# Reading a minibinder interface on a DUF3024 protein

Target, a DUF3024 domain-containing protein from Serratia liquefaciens: MTFDKLELHEVKKEIEAFVEIIRPPKGFRKTLDVAYRIYDQSIEIFMIQPQGNSKTNELIERPTVKICRIREQQEWRVYCMRSTQKWALYEKTKTLVDALNVVRTDQHCCFFG

Starting binder, 63 residues: QKKKFNSIKYKLYRALLQLLVKEVKKSKSKEAIEQLEYFIKEFSKSKDDMSEYAEEALKEVLQ

The predicted pose of the binder on its target:
Amino acid sequence: MTFDKLELHEVKKEIEAFVEIIRPPKGFRKTLDVAYRIYDQSIEIFMIQPQGNSKTNELIERPTVKICRIREQQEWRVYCMRSTQKWALYEKTKTLVDALNVVRTDQHCCFFG
Amino acid sequence: QKKKFNSIKYKLYRALLQLLVKEVKKSKSKEAIEQLEYFIKEFSKSKDDMSEYAEEALKEVLQ
Repeated sequence: MTFDKLELHEVKKEIEAFVEIIRPPKGFRKTLDVAYRIYDQSIEIFMIQPQGNSKTNELIERPTVKICRIREQQEWRVYCMRSTQKWALYEKTKTLVDALNVVRTDQHCCFFG
Repeated sequence: QKKKFNSIKYKLYRALLQLLVKEVKKSKSKEAIEQLEYFIKEFSKSKDDMSEYAEEALKEVLQ
């Protein structure tokens, strides 16, 4: 299952706008950045940062948010990454915009901390 | 009107500050120090402990 072409275009537009709002200024993006990836009917948002104890300054991707389209239930599901490296369902919403608002608000501090 | 602050942005900037401070303490390079100074200048309008932490770290490195 994947997004159709029109839906993918709208999803990319929404996610790119969201990510650009939260990205650090350009001068700091070699130190820490935020990016996204779309695959199947899912969106992952991740930080790009140095590995904590690495001596090489190698950058790694740290996934923080997953947003899945569940067509059969007419909903979106927002997941956060647990310390166990497993996605945990955080909230369900009716629209992608609502899902992004859940992440933006981060009321329980689950996504980027 | 724009009362809602983006808590994600605050957390991301705190993570960034910690990385900049770590690099200054590790390398003490001119570039690392300039990056931390630039961060402080751009974000010093905050009255929280984040800008104070950054200024203390810079002070220690420059001694």

The target's site includes a nonpolar patch (I22, V34, M47, F112), a loop carrying P24, P25 and F28, and a polar stretch from R104 to D106. The binder's first helix lies across the site, while its second meets the loop. All structures and changes in binding here come from a computer model, not from measurement. Each round is compared with the best design so far, and swaps always refer to binder residues.

## The first helix and its neighbors

Round 1. What happens with S7→G, I8→F, L16→M and Q35→N?

Result: The modelled interaction gets weaker. F8 trades target F112 for V103 and F111, and binder L12 also loses F112. M16 adds contacts, but the shorter N35 drops a hydrogen bond to the target's G27 backbone. Glycine may also loosen the helix; no single cause is isolated.

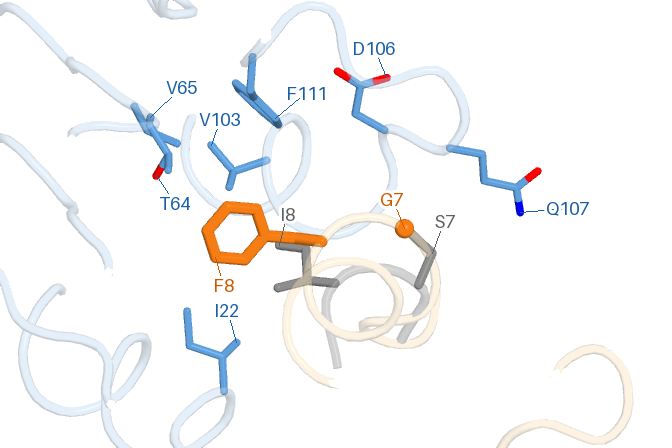
I8→F and S7→G near target I22, V103 and F111, with old side chains gray, new ones orange and target residues blue. These views use one predicted model apiece and draw its polar contacts as dashes; a bond that most other predictions lack is treated as absent in the text.

Round 2. How do L16→Q and L20→A fare?

Result: Predicted affinity is far lower. Both leucines rested against target F28 and T31. With one polar and the other shortened, the model cannot place the binder reliably, suggesting that this surface needs nonpolar cover.

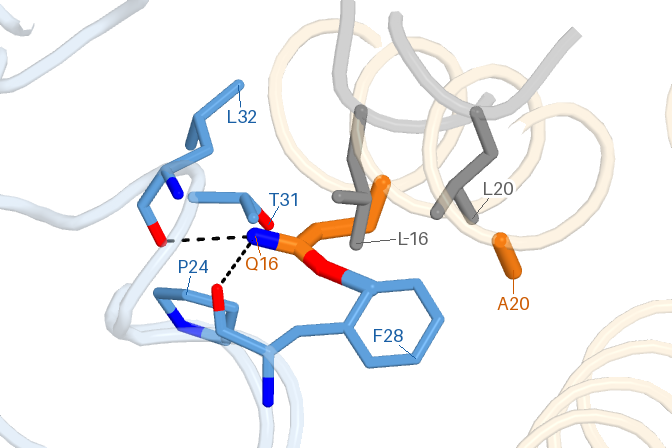
L16→Q and L20→A beside target F28, T31 and L32.

Round 3. What about S7→F and E23→D?

Result: The ranking hardly moves. Like serine, F7 only grazes the target, and D23 gives up a marginal contact with target N57. Binder K11 exchanges contact with target C109 for a hydrogen bond to the F111 backbone.

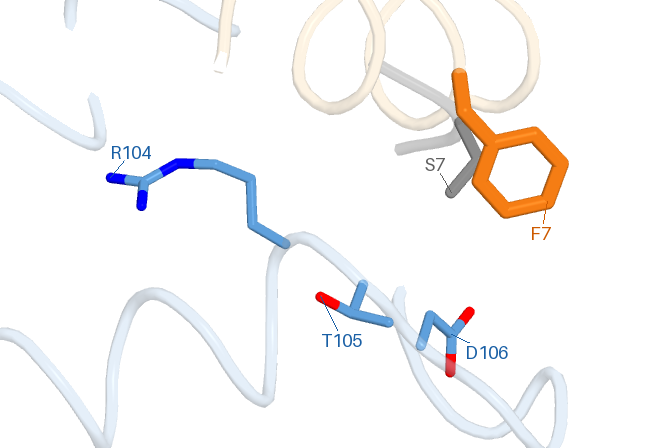
S7→F near target R104, T105 and D106.

Round 4. What follows from K26→W, Q35→L, Y38→V and F43→L?

Result: Predicted binding is about the same. L35 and V38 still meet target F28, although the hydrogen bond to G27 goes. L43 loses target P25, and W26 finds no lasting partner. Smaller nonpolar groups seem adequate at 38.

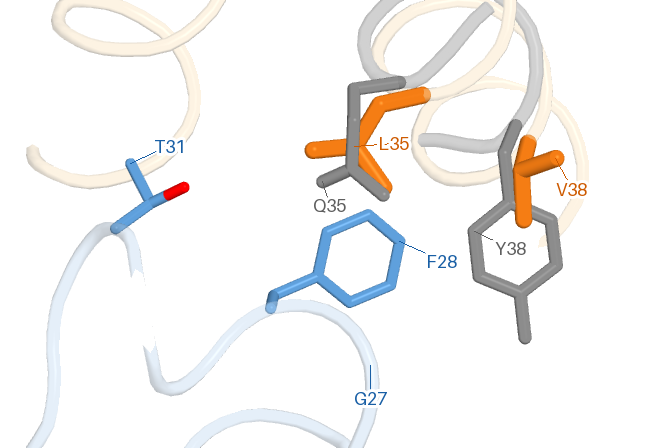
Q35→L and Y38→V beside target G27, F28 and T31.

Round 5. With the starting binder still the reference, what do K11→R and A15→K do?

Result: The design is predicted to bind better, and both swaps stay. R11 keeps target C109, adding a salt bridge to D106 and a hydrogen bond to the F111 backbone. K15 stretches along target L32 and M47, which alanine only brushed, and bonds to the G113 backbone. These gains apparently outweigh its nearness to the positive target R62.

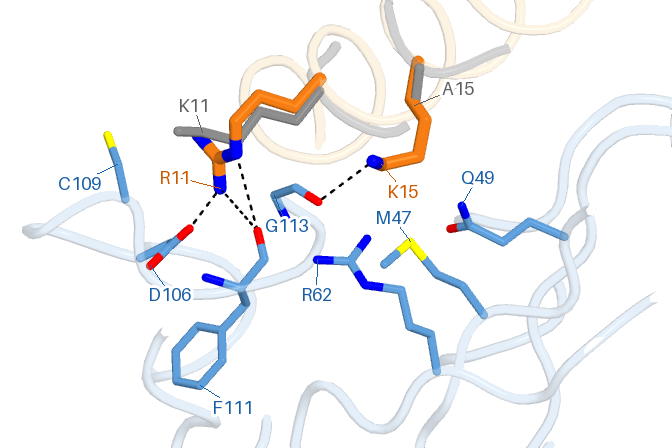
K11→R and A15→K among target M47, R62, D106 and G113.

Round 6. How does the binder respond to S7→P, I8→A, L12→V and K15→R?

Result: The modelled interaction gets stronger, and all four carry forward. P7 settles against target T105, and A8 forms a backbone-to-backbone hydrogen bond with R104, perhaps because a smaller side chain allows a closer approach. V12 stays on the nonpolar patch, trading target I22 for P24. R15 loses the bond to target G113 but avoids R62.

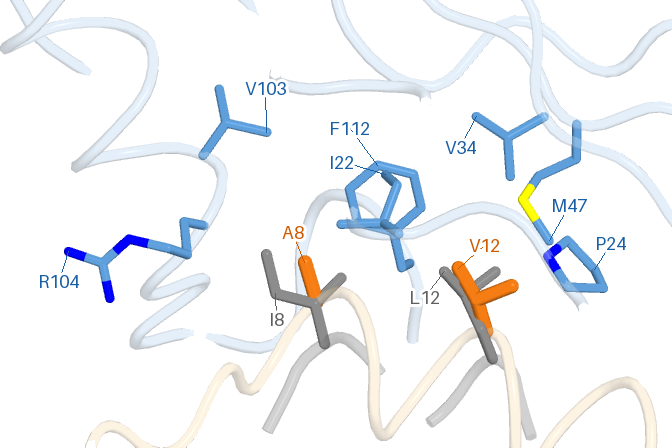
L12→V and I8→A near target P24, V34, R104 and F112.

Round 7. What comes of K26→R and Q35→H?

Result: Predicted affinity is essentially unchanged. Neither residue at 26 holds on to the target. H35 lies against target F28, which glutamine now only skims, without evident benefit.

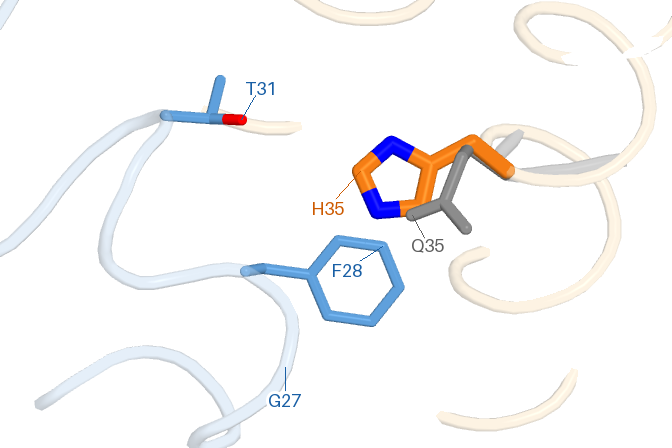
Q35→H beside target G27, F28 and T31.

Round 8. What is the effect of F5→T, L16→V and K28→G?

Result: This design ranks higher and becomes the best design so far. The backbone of T5 hydrogen-bonds to target R104, which phenylalanine hardly reached. V16 retains target P24 and L32 while releasing F28 and T31, and position 28 stays off the interface. The new bond may help, but the swaps are not tested separately.

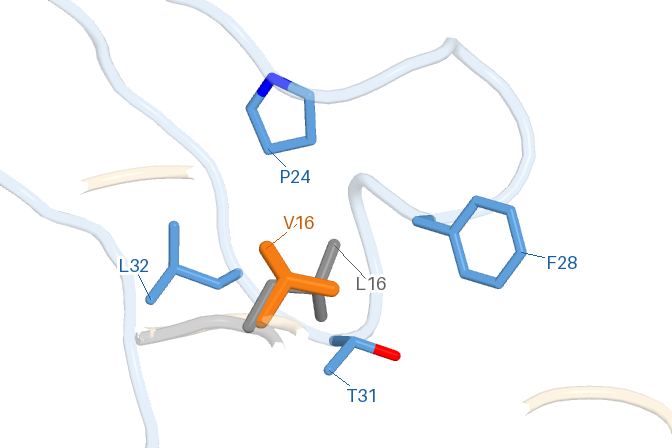
L16→V among target P24, F28, T31 and L32.

## Along the first helix and out to its edges

Round 9. What do L19→K and K22→G change?

Result: The design ranks about level. K19 keeps target T31 and exchanges L32 and P50 for Q49, plausibly using its hydrocarbon stem much as leucine would. G22 sacrifices only a faint contact with target G52.

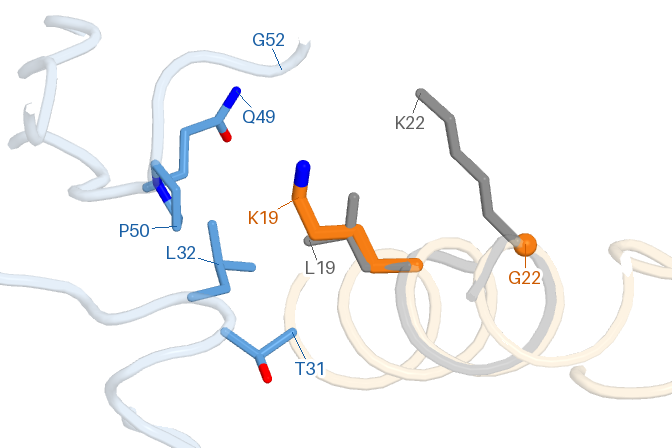
L19→K and K22→G near target T31, Q49, P50 and G52.

Round 10. How do P7→L, A8→V, K9→Q and R14→Y turn out?

Result: The combination is computed to be strongly unfavorable. L7, V8 and Q9 preserve most local contacts, V8 adds target I22 and V103, and Y14 has no steady partner. However, binder T5 loses its bond to target R104, and binder V12 leaves P24. Extra bulk at 7 and 8 may unseat the helix.

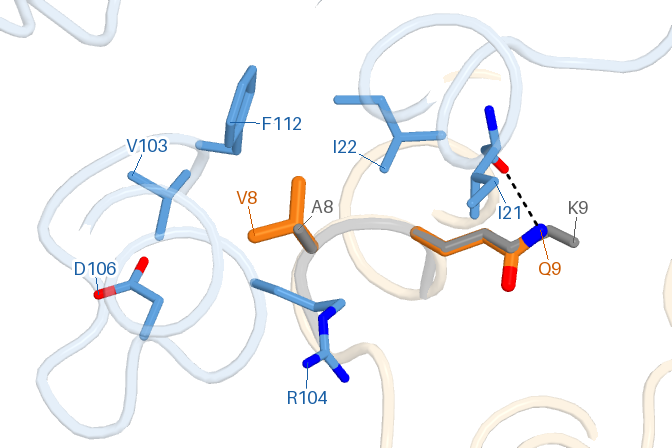
A8→V and K9→Q near target I21, I22, R104 and F112.

Round 11. What happens with Q18→R, L19→K and V21→A?

Result: The binder is predicted to bind worse. K19 sits as in round 9, and positions 18 and 21 lack steady target contacts before and after. Binder K9 loses its bond to the target's I21 backbone, but other bonds appear, so the contacts leave the decline unexplained.

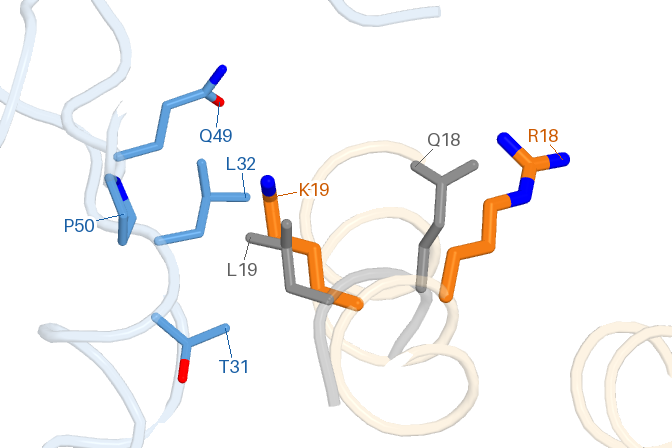
L19→K and Q18→R with target T31, L32, Q49 and P50.

Round 12. What about K26→R with Y38→D?

Result: The modelled interaction gets much weaker. D38 loses the tyrosine's contact with target F28, the binder shifts, and its residues 5 to 7 lose their contacts with target R104 and T105. R26 remains peripheral and was tolerated in round 7, so suspicion falls on aspartate, a poor partner for a nonpolar ring.

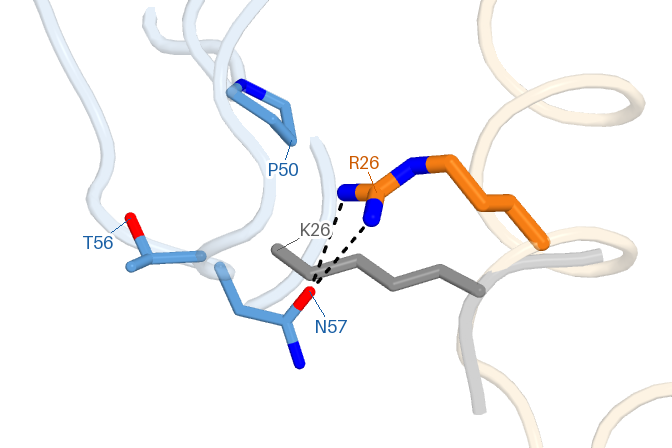
K26→R near target P50, T56 and N57, with the old binder laid onto the new pose.

Round 13. How does L19→K fare alongside K26→R?

Result: Predicted binding holds roughly steady. K19 lies along target T31 and L32 and hydrogen-bonds to Q49, while R26 makes no lasting contact. This further implicates D38 in round 12.

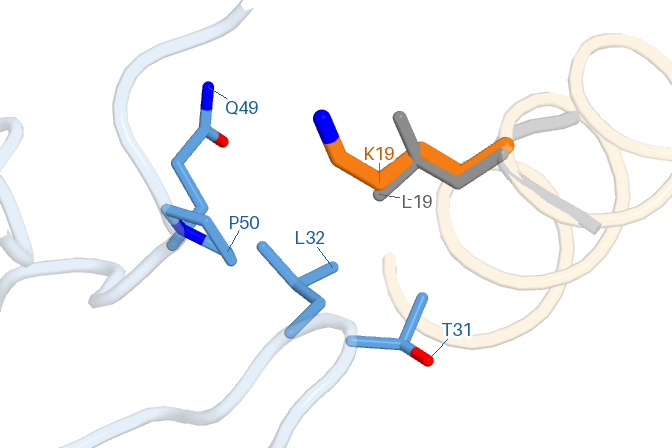
L19→K beside target T31, L32, Q49 and P50.

Round 14. What follows from K9→L and R15→L?

Result: Predicted affinity is lower. L9 keeps target I22 but loses I21, including the backbone hydrogen bond that leucine's side chain cannot make. L15 keeps target L32 but no longer reaches M47. Length and a polar tip may matter at either position.

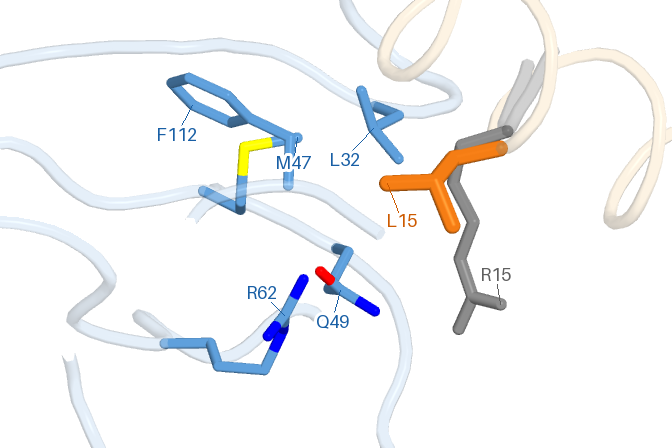
R15→L near target L32, M47 and R62.

Round 15. What do R11→Y and R14→K do?

Result: There is little change in rank. Y11 gives up the salt bridge but lies against target D106, F112 and G113, perhaps compensating with its ring. K14 loses only a glancing contact. Binder K9's bond to target I21 also disappears, so it seems dispensable.

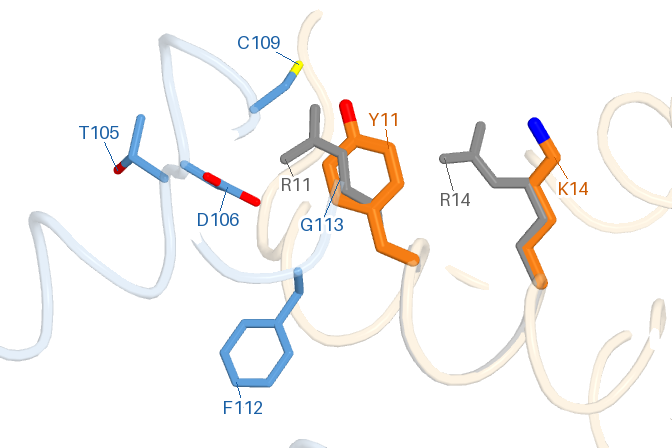
R11→Y and R14→K near target D106, C109, F112 and G113.

## The proline loop and the nonpolar patch

Round 16. How do F39→M and E42→D fare?

Result: The design ranks far lower. M39 keeps target F28, but both it and the shorter D42 lose P25, and binder V12 slips off P24. Aromatic rings stack well on proline, so uncovering these prolines is a plausible cost.

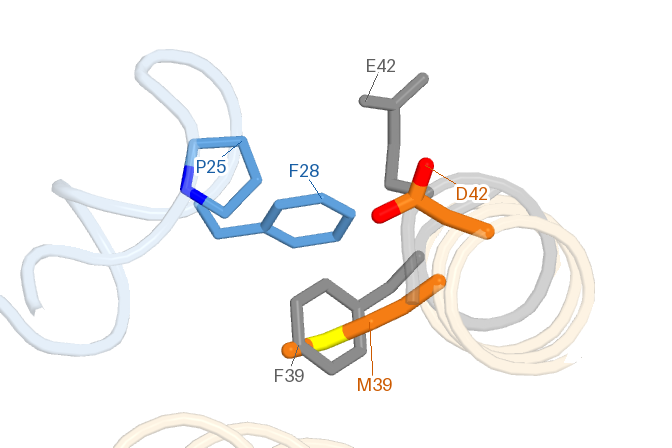
F39→M and E42→D beside target P25 and F28.

Round 17. What comes of V12→K and E42→L?

Result: The binder is predicted to bind much worse, in a different pose. K12 leaves target P24, V34 and F112 and ends up near the like-charged R62, while L42 moves from target P25 to F112. The cost of burying a charge on the nonpolar patch probably drives the move, though L42 may contribute.

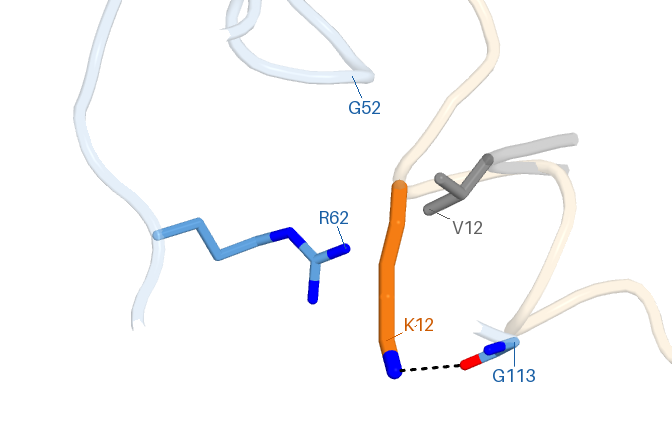
V12→K near target G52, R62 and G113, with the old binder laid onto the new pose.

## What this target wants

The best design overall comes from round 8, combining the swaps of rounds 5, 6 and 8. It ranks far higher than the starting binder, with a confidently predicted interface.

Final sequence: QKKKTNPAKYRVYRRVLQLLVKEVKKSGSKEAIEQLEYFIKEFSKSKDDMSEYAEEALKEVLQ

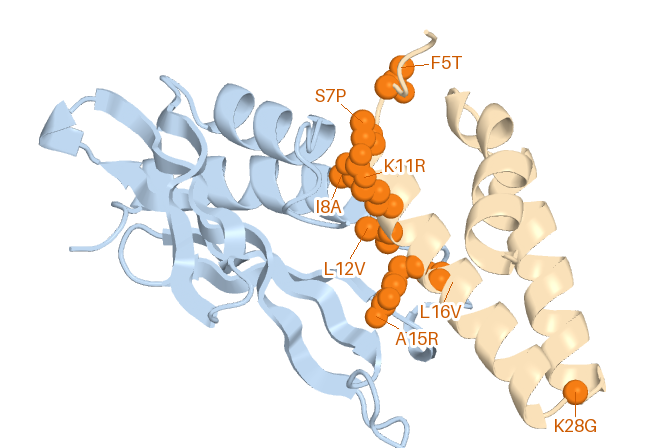
The final complex, with the target pale blue, the binder pale orange and side chains that differ from the start as orange spheres.

The predictions favor compact nonpolar side chains along the binder's first helix: A8 against target R104 and F112, V12 on P24, V34 and F112, and V16 on P24 and L32. Binder T5 and P7 accompany a close backbone approach to target R104 and T105. Long side chains with polar tips suit the flanks: K9 by target I21, arginine or tyrosine at 11 by D106, and R15 along L32 and M47.

They also favor covering target P25 and F28, here with binder Y13, L20, Y38, F39 and E42. Position 19 accepts leucine or lysine, and positions 26 and 35 appear permissive.

Judging from swaps made in groups, the changes to avoid are charge at 12 or 38, a polar 16 with a shortened 20, added bulk around 8, and loss of contact with the target's prolines.